Side-chain changes in an antibody Fv modelled against an ArsR-type protein

The starting design was an antibody Fv, with a heavy chain (HC) and a light chain (LC), that sat against the strands and adjoining loops of an HTH arsR-type domain-containing protein from Methanosarcinales. All structures and outcomes were computed, and nothing was measured in the laboratory.

Target sequence: MCESETIEMILKNLTEMNEKLDKLIQLKTDINEKSNSEKVSLDVMTLISLPDHLRTTAATLFELGTATADSVAEVTQKERAVESNYLNQLVRMGHVRKQRTGRKVYFSIREN

Starting design: VH: EVQLQQSGAELVRPGSSVKISCKGSGYDFIYLINNWVKQRPGQGLEWIGQIFPAAGDINYNGKFKGKATLTADKSSSTAYMQLSSLTSEDSAVYFCASQDDTDPRVIAFWGQGTSVTVSS VL: DIVLTQSPASLTVSLGQRATISCRASESVYDDDDDYLHWYQQKPGQPPKLLIYRASNLASGIPARFSGSGSRTDFTLTINPVEADDVATYYCQQSSSTPYTFGGGTKLEIK

Residues were numbered sequentially along each chain, without an antibody numbering scheme. HC Y31 lay against target R97 and S108, while HC I33, F52, A54, A55 and D57 covered target T66, Q99, T101 and Y106. Salt bridges joined HC D101 to target R97 and R110, and LC D32 to target R100. Like charges met where HC D28 approached target E111 and HC R105 touched target R100.

1. The first trial changed D to S at HC position 100, in CDR-H3, where the aspartate had grazed target Q99. The prediction: a better binder. Serine made equally little contact, and HC P104 lost its packing against target K98. These contacts did not explain the gain, although shedding an unpaired charge may have helped. The variant became the parent sequence, the base for further changes.

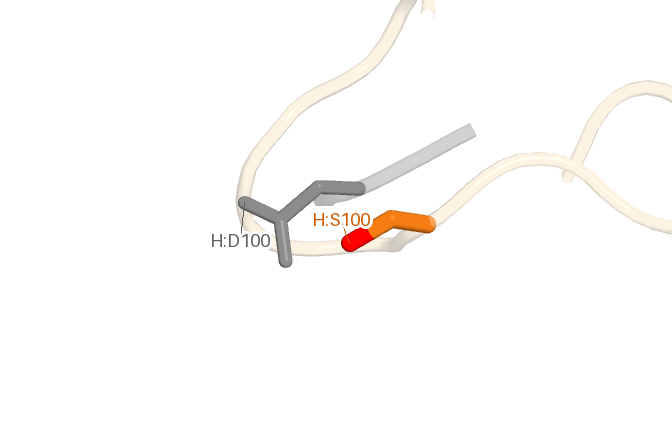
D to S at HC position 100, with the old side chain gray and the new orange; target residues, blue in close-ups, were too distant to be drawn. Only one of the repeated predictions is pictured each time, with dashes for its possible hydrogen bonds; the text counts only contacts that most of the models share.

2. P was changed to V at HC position 104, where the proline had rested on target Q99. When valine was introduced, the modelled complex was about as tight as before. Valine lay against target K98 instead, and the HC S100 backbone gained a hydrogen bond to target Q99, plausibly an even exchange. Proline was retained.

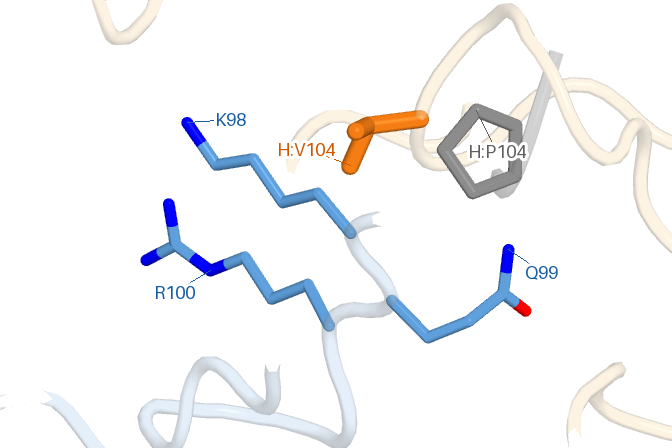
P to V at HC position 104, with target K98, Q99 and R100.

3. Y was changed to K at HC position 31, in CDR-H1. The tyrosine had packed against target R97 and S108, with its backbone hydrogen-bonded to target Q99. Set against the parent sequence, the variant was a weaker predicted binder. Lysine could not be placed reliably, so its contacts were unknown, but replacing a flat ring with a positive charge beside an arginine was probably unfavorable. Tyrosine stayed.

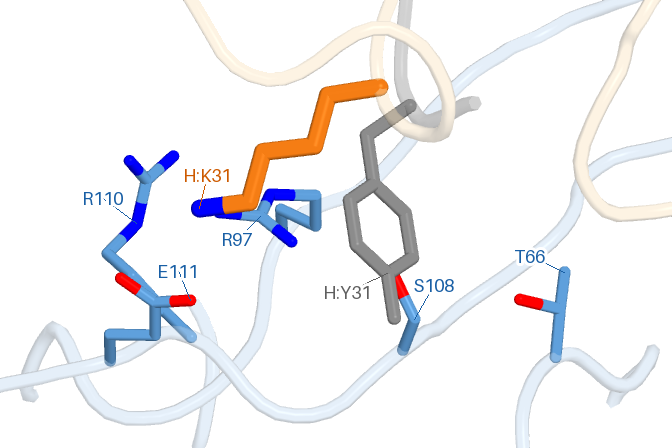
Y to K at HC position 31, overlaid on the parent's pose, with target T66, R97, S108, R110 and E111.

4. R was changed to G at HC position 105, where the arginine had pressed against the similarly charged target R100. The change appeared to leave predicted affinity much higher. Glycine scarcely reached that residue, but HC Q99 gained a hydrogen bond to its backbone, HC Q50 met target T101, and HC P104 regained target K98. Removing both repulsion and bulk probably let the neighboring residues settle closer. The change entered the parent sequence.

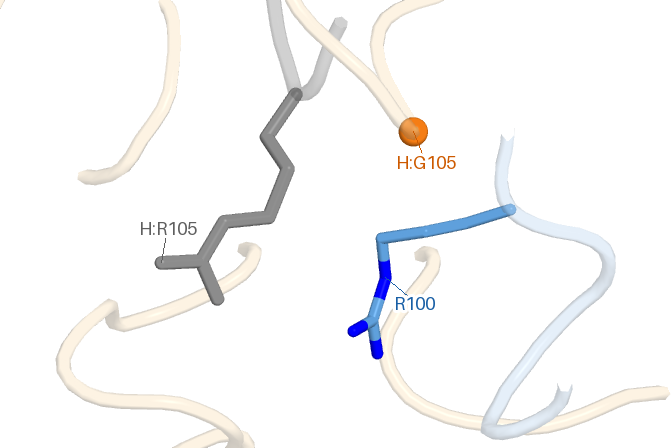
R to G at HC position 105, with target R100.

5. Q was changed to Y at HC position 50, in CDR-H2, where the glutamine had touched target T101. According to the prediction, the variant bound much like the parent sequence. Tyrosine kept that contact, while HC I33 lost its own. LC Y100 also came against target T101 and moved its hydrogen bond to that residue's backbone from target G102. These shifts apparently balanced, and the change was not kept.

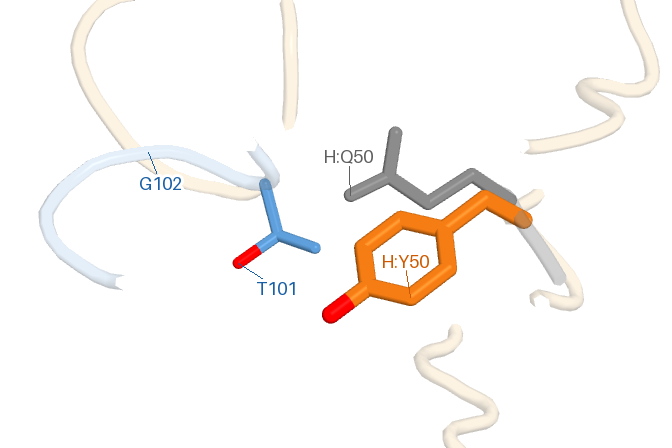
Q to Y at HC position 50, with target T101 and G102.

6. G was changed to I at HC position 105, where the glycine had only brushed target R100. The computed result: a far worse binder. Isoleucine packed against that arginine, while HC P104 left it for target Q99. Since isoleucine is uncharged, bulk or the loss of glycine's backbone freedom seemed costly even without repulsion. Glycine was retained.

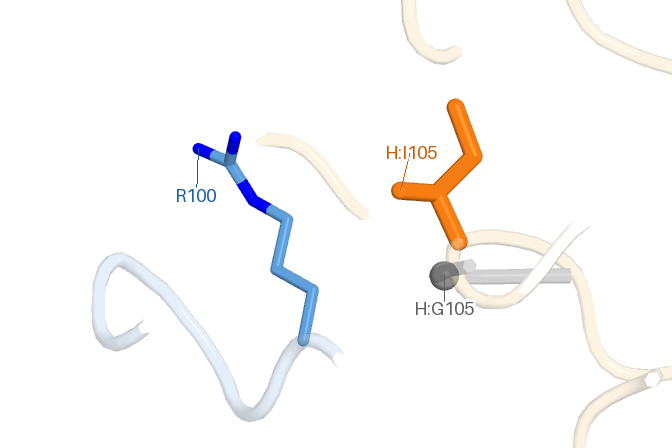
G to I at HC position 105, with target R100.

7. Q was changed to N at HC position 50, shortening the side chain that lay against target T101. With asparagine introduced, the predicted complex was essentially no different in strength. A hydrogen bond to the target T101 backbone replaced the packing, and the LC S96 backbone gained one to target R100. The position seemed to tolerate different ways of meeting the target, and glutamine stayed.

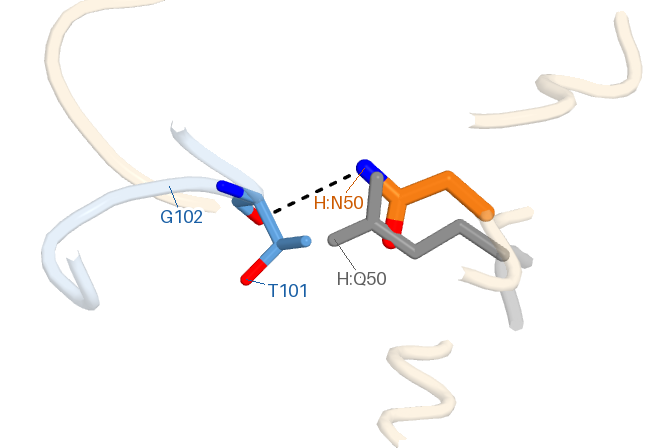
Q to N at HC position 50, with target T101 and G102.

8. This trial combined F to L at HC position 52, A to P at HC position 54 and D to E at HC position 101. The phenylalanine had spanned target T66, Q99, T101 and Y106, the alanine had touched target T66, and the aspartate had paired with target R97 and R110. Compared with the parent sequence, the variant was predicted to be a weaker binder. Leucine reached only target Y106, and proline still touched target T66. Glutamate kept the salt bridges but lost the hydrogen bond from its backbone to target R110. No single change could be blamed, and the set was discarded.

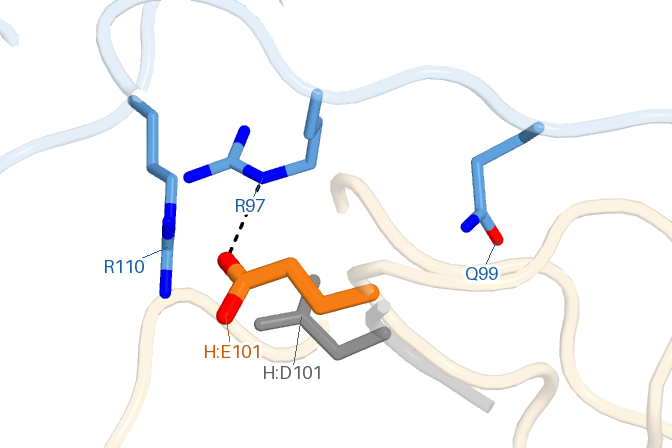
D to E at HC position 101, with target R97, Q99 and R110.

9. Q was changed to T at HC position 99, where the glutamine had hydrogen-bonded to the backbone of target R100. This seemed to leave computed affinity about where it was. Threonine bonded to target Q99 instead, and HC P104 gained packing there, so one polar contact perhaps stood in for another. The parent sequence was unchanged.

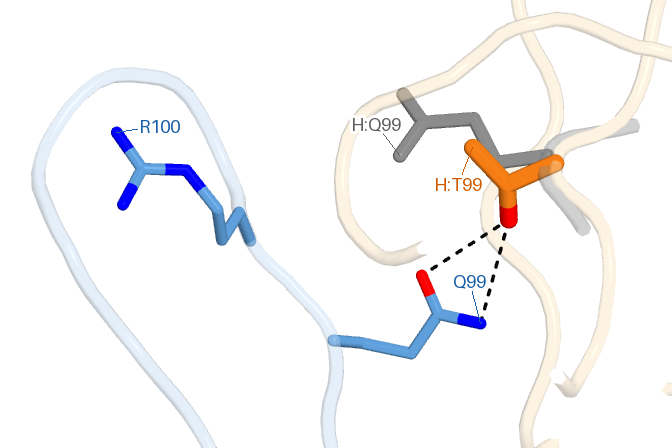
Q to T at HC position 99, with target Q99 and R100.

10. This trial combined D to S at HC position 28, I to T at HC position 33 and F to L at HC position 52. In the parent, the aspartate formed a salt bridge with target R97, the isoleucine touched target T101, and the phenylalanine spanned target T66, Q99, T101 and Y106. According to the prediction, the variant bound better than the parent sequence. Serine only skimmed target R97 and E111, and leucine again reached only target Y106. Threonine kept its packing and added hydrogen bonds to target T101 and, through its backbone, target Q99. HC Y27 also settled against target K39 and V40, bonding to the latter's backbone. The new contacts may have outweighed those lost, although no change was tested alone. All three were carried forward.

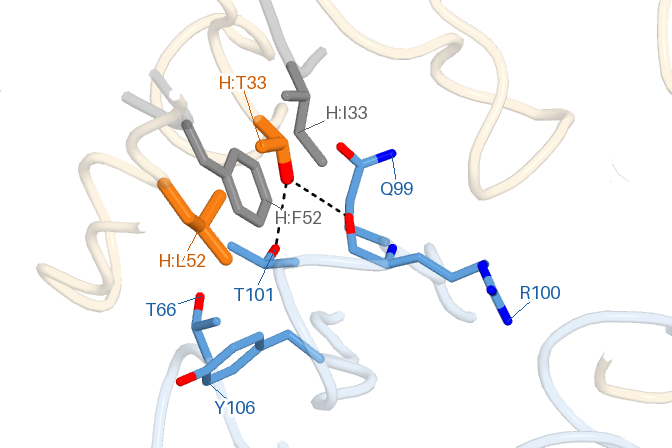
I to T at HC position 33 and F to L at HC position 52, with target T66, Q99, R100, T101 and Y106.

11. G to I at HC position 105 was tried in the new parent sequence, where glycine still made little contact with target R100. The prediction: a worse binder. Isoleucine again took over from HC P104 against that arginine, and HC Q99 lost its packing against target Q99 and R100. This suggested crowding within the loop, and glycine stayed.

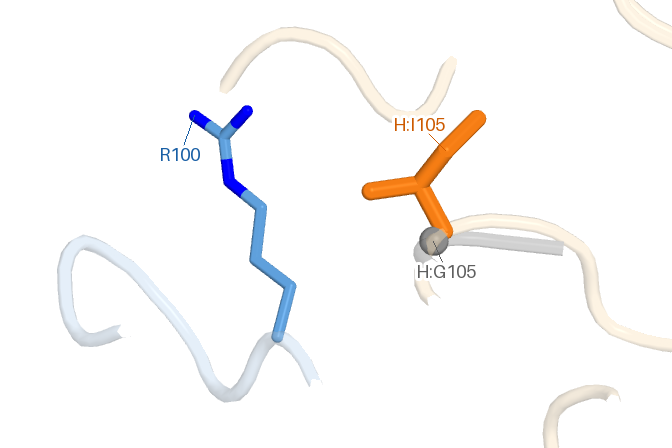
G to I at HC position 105, beside target R100.

12. Q was changed to Y at HC position 99. The glutamine had lain against target Q99 and R100 and bonded to the latter's backbone. When tyrosine was introduced, the modelled complex was far weaker. The ring kept the packing but not the hydrogen bond, and HC Y27 lost its hold on target K39 and V40. As threonine had been tolerated earlier, the site probably suited a modest polar side chain, with too little room for a ring. The change was dropped.

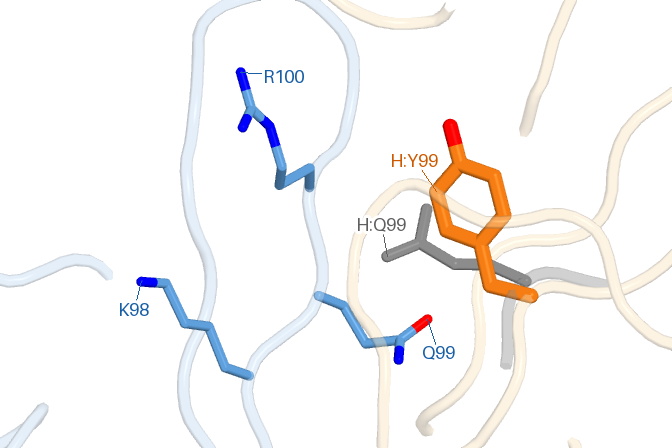
Q to Y at HC position 99, with target K98, Q99 and R100.

13. Y was changed to K at HC position 27, where the tyrosine had touched target E38, K39, V40 and E111 and bonded to the target V40 backbone. Set against the parent sequence, the variant was a roughly equivalent predicted binder. Lysine touched only target K39 and E111. Either the lost contacts mattered little or the nearby glutamates offered some compensating attraction. Tyrosine was retained.

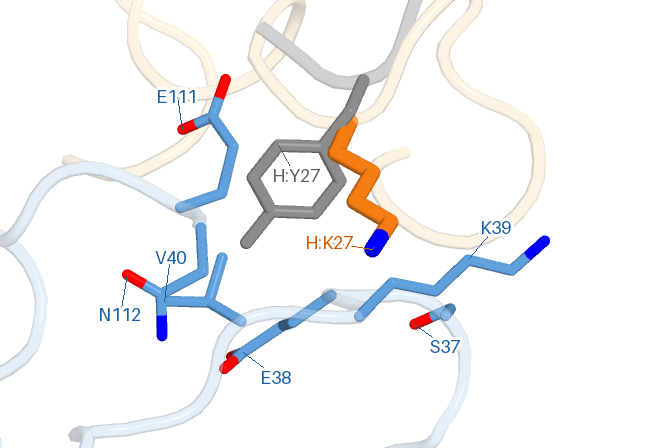
Y to K at HC position 27, with target residues including E38, K39, V40 and E111.

14. Y was changed to L at LC position 36, in CDR-L1, where the tyrosine had rested against target R100. Expected affinity appeared to remain about where it was. Leucine preserved the contact, suggesting that an aromatic ring was not required. HC Y27 lost its contacts with target K39 and V40 at no evident cost. The change was not adopted.

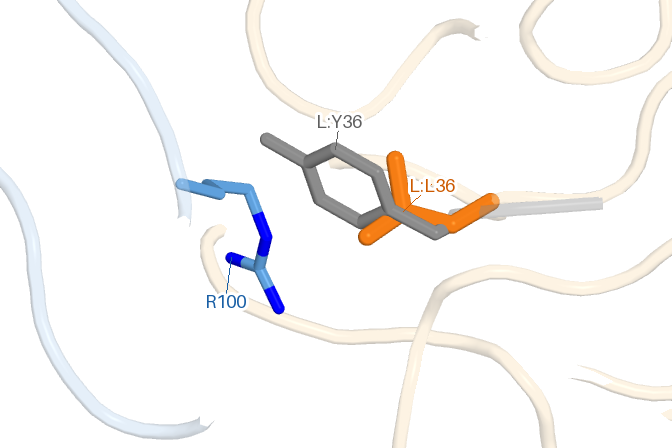
Y to L at LC position 36, with target R100.

The best design came from trial 10 and was predicted to bind far better than the start, with a confidently modelled interface. Its changes were all in the HC: D to S at position 28, I to T at 33, F to L at 52, D to S at 100 and R to G at 105.

Final design: VH: EVQLQQSGAELVRPGSSVKISCKGSGYSFIYLTNNWVKQRPGQGLEWIGQILPAAGDINYNGKFKGKATLTADKSSSTAYMQLSSLTSEDSAVYFCASQSDTDPGVIAFWGQGTSVTVSS VL: DIVLTQSPASLTVSLGQRATISCRASESVYDDDDDYLHWYQQKPGQPPKLLIYRASNLASGIPARFSGSGSRTDFTLTINPVEADDVATYYCQQSSSTPYTFGGGTKLEIK

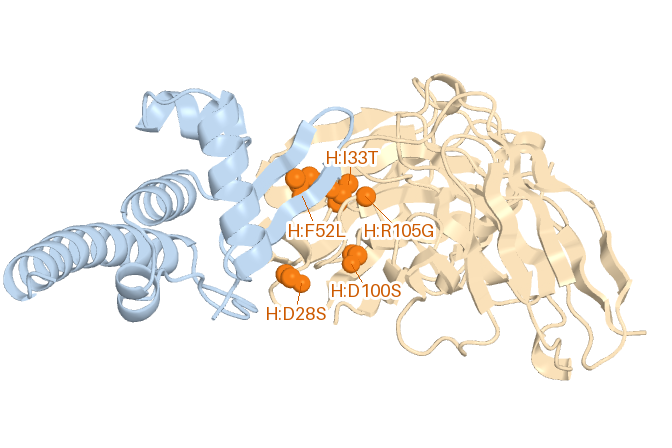
The final complex, with the target pale blue, the binder pale orange and side chains that differed from the start as orange spheres.

Overall, the predictions favored a binder that met the basic target stretch from R97 to T101 with acidic partners and close hydrogen bonds. HC D101 paired with target R97 and R110, LC D31 with target R100, and LC D32 with target K98. The preferred side chains were tyrosine at HC 31, a modest polar residue at HC 99, serine over aspartate at HC 100 and, most clearly, glycine at HC 105. Threonine at HC 33 was favored as part of a combined change, while HC L52, A55 and D57 covered target Y106. HC 27, 50 and 104 and LC 36 tolerated the alternatives tried. The predictions argued against positive charge facing target R97 or R100, and against bulk at HC 105 or a large ring at HC 99, even where those side chains made contact with the target.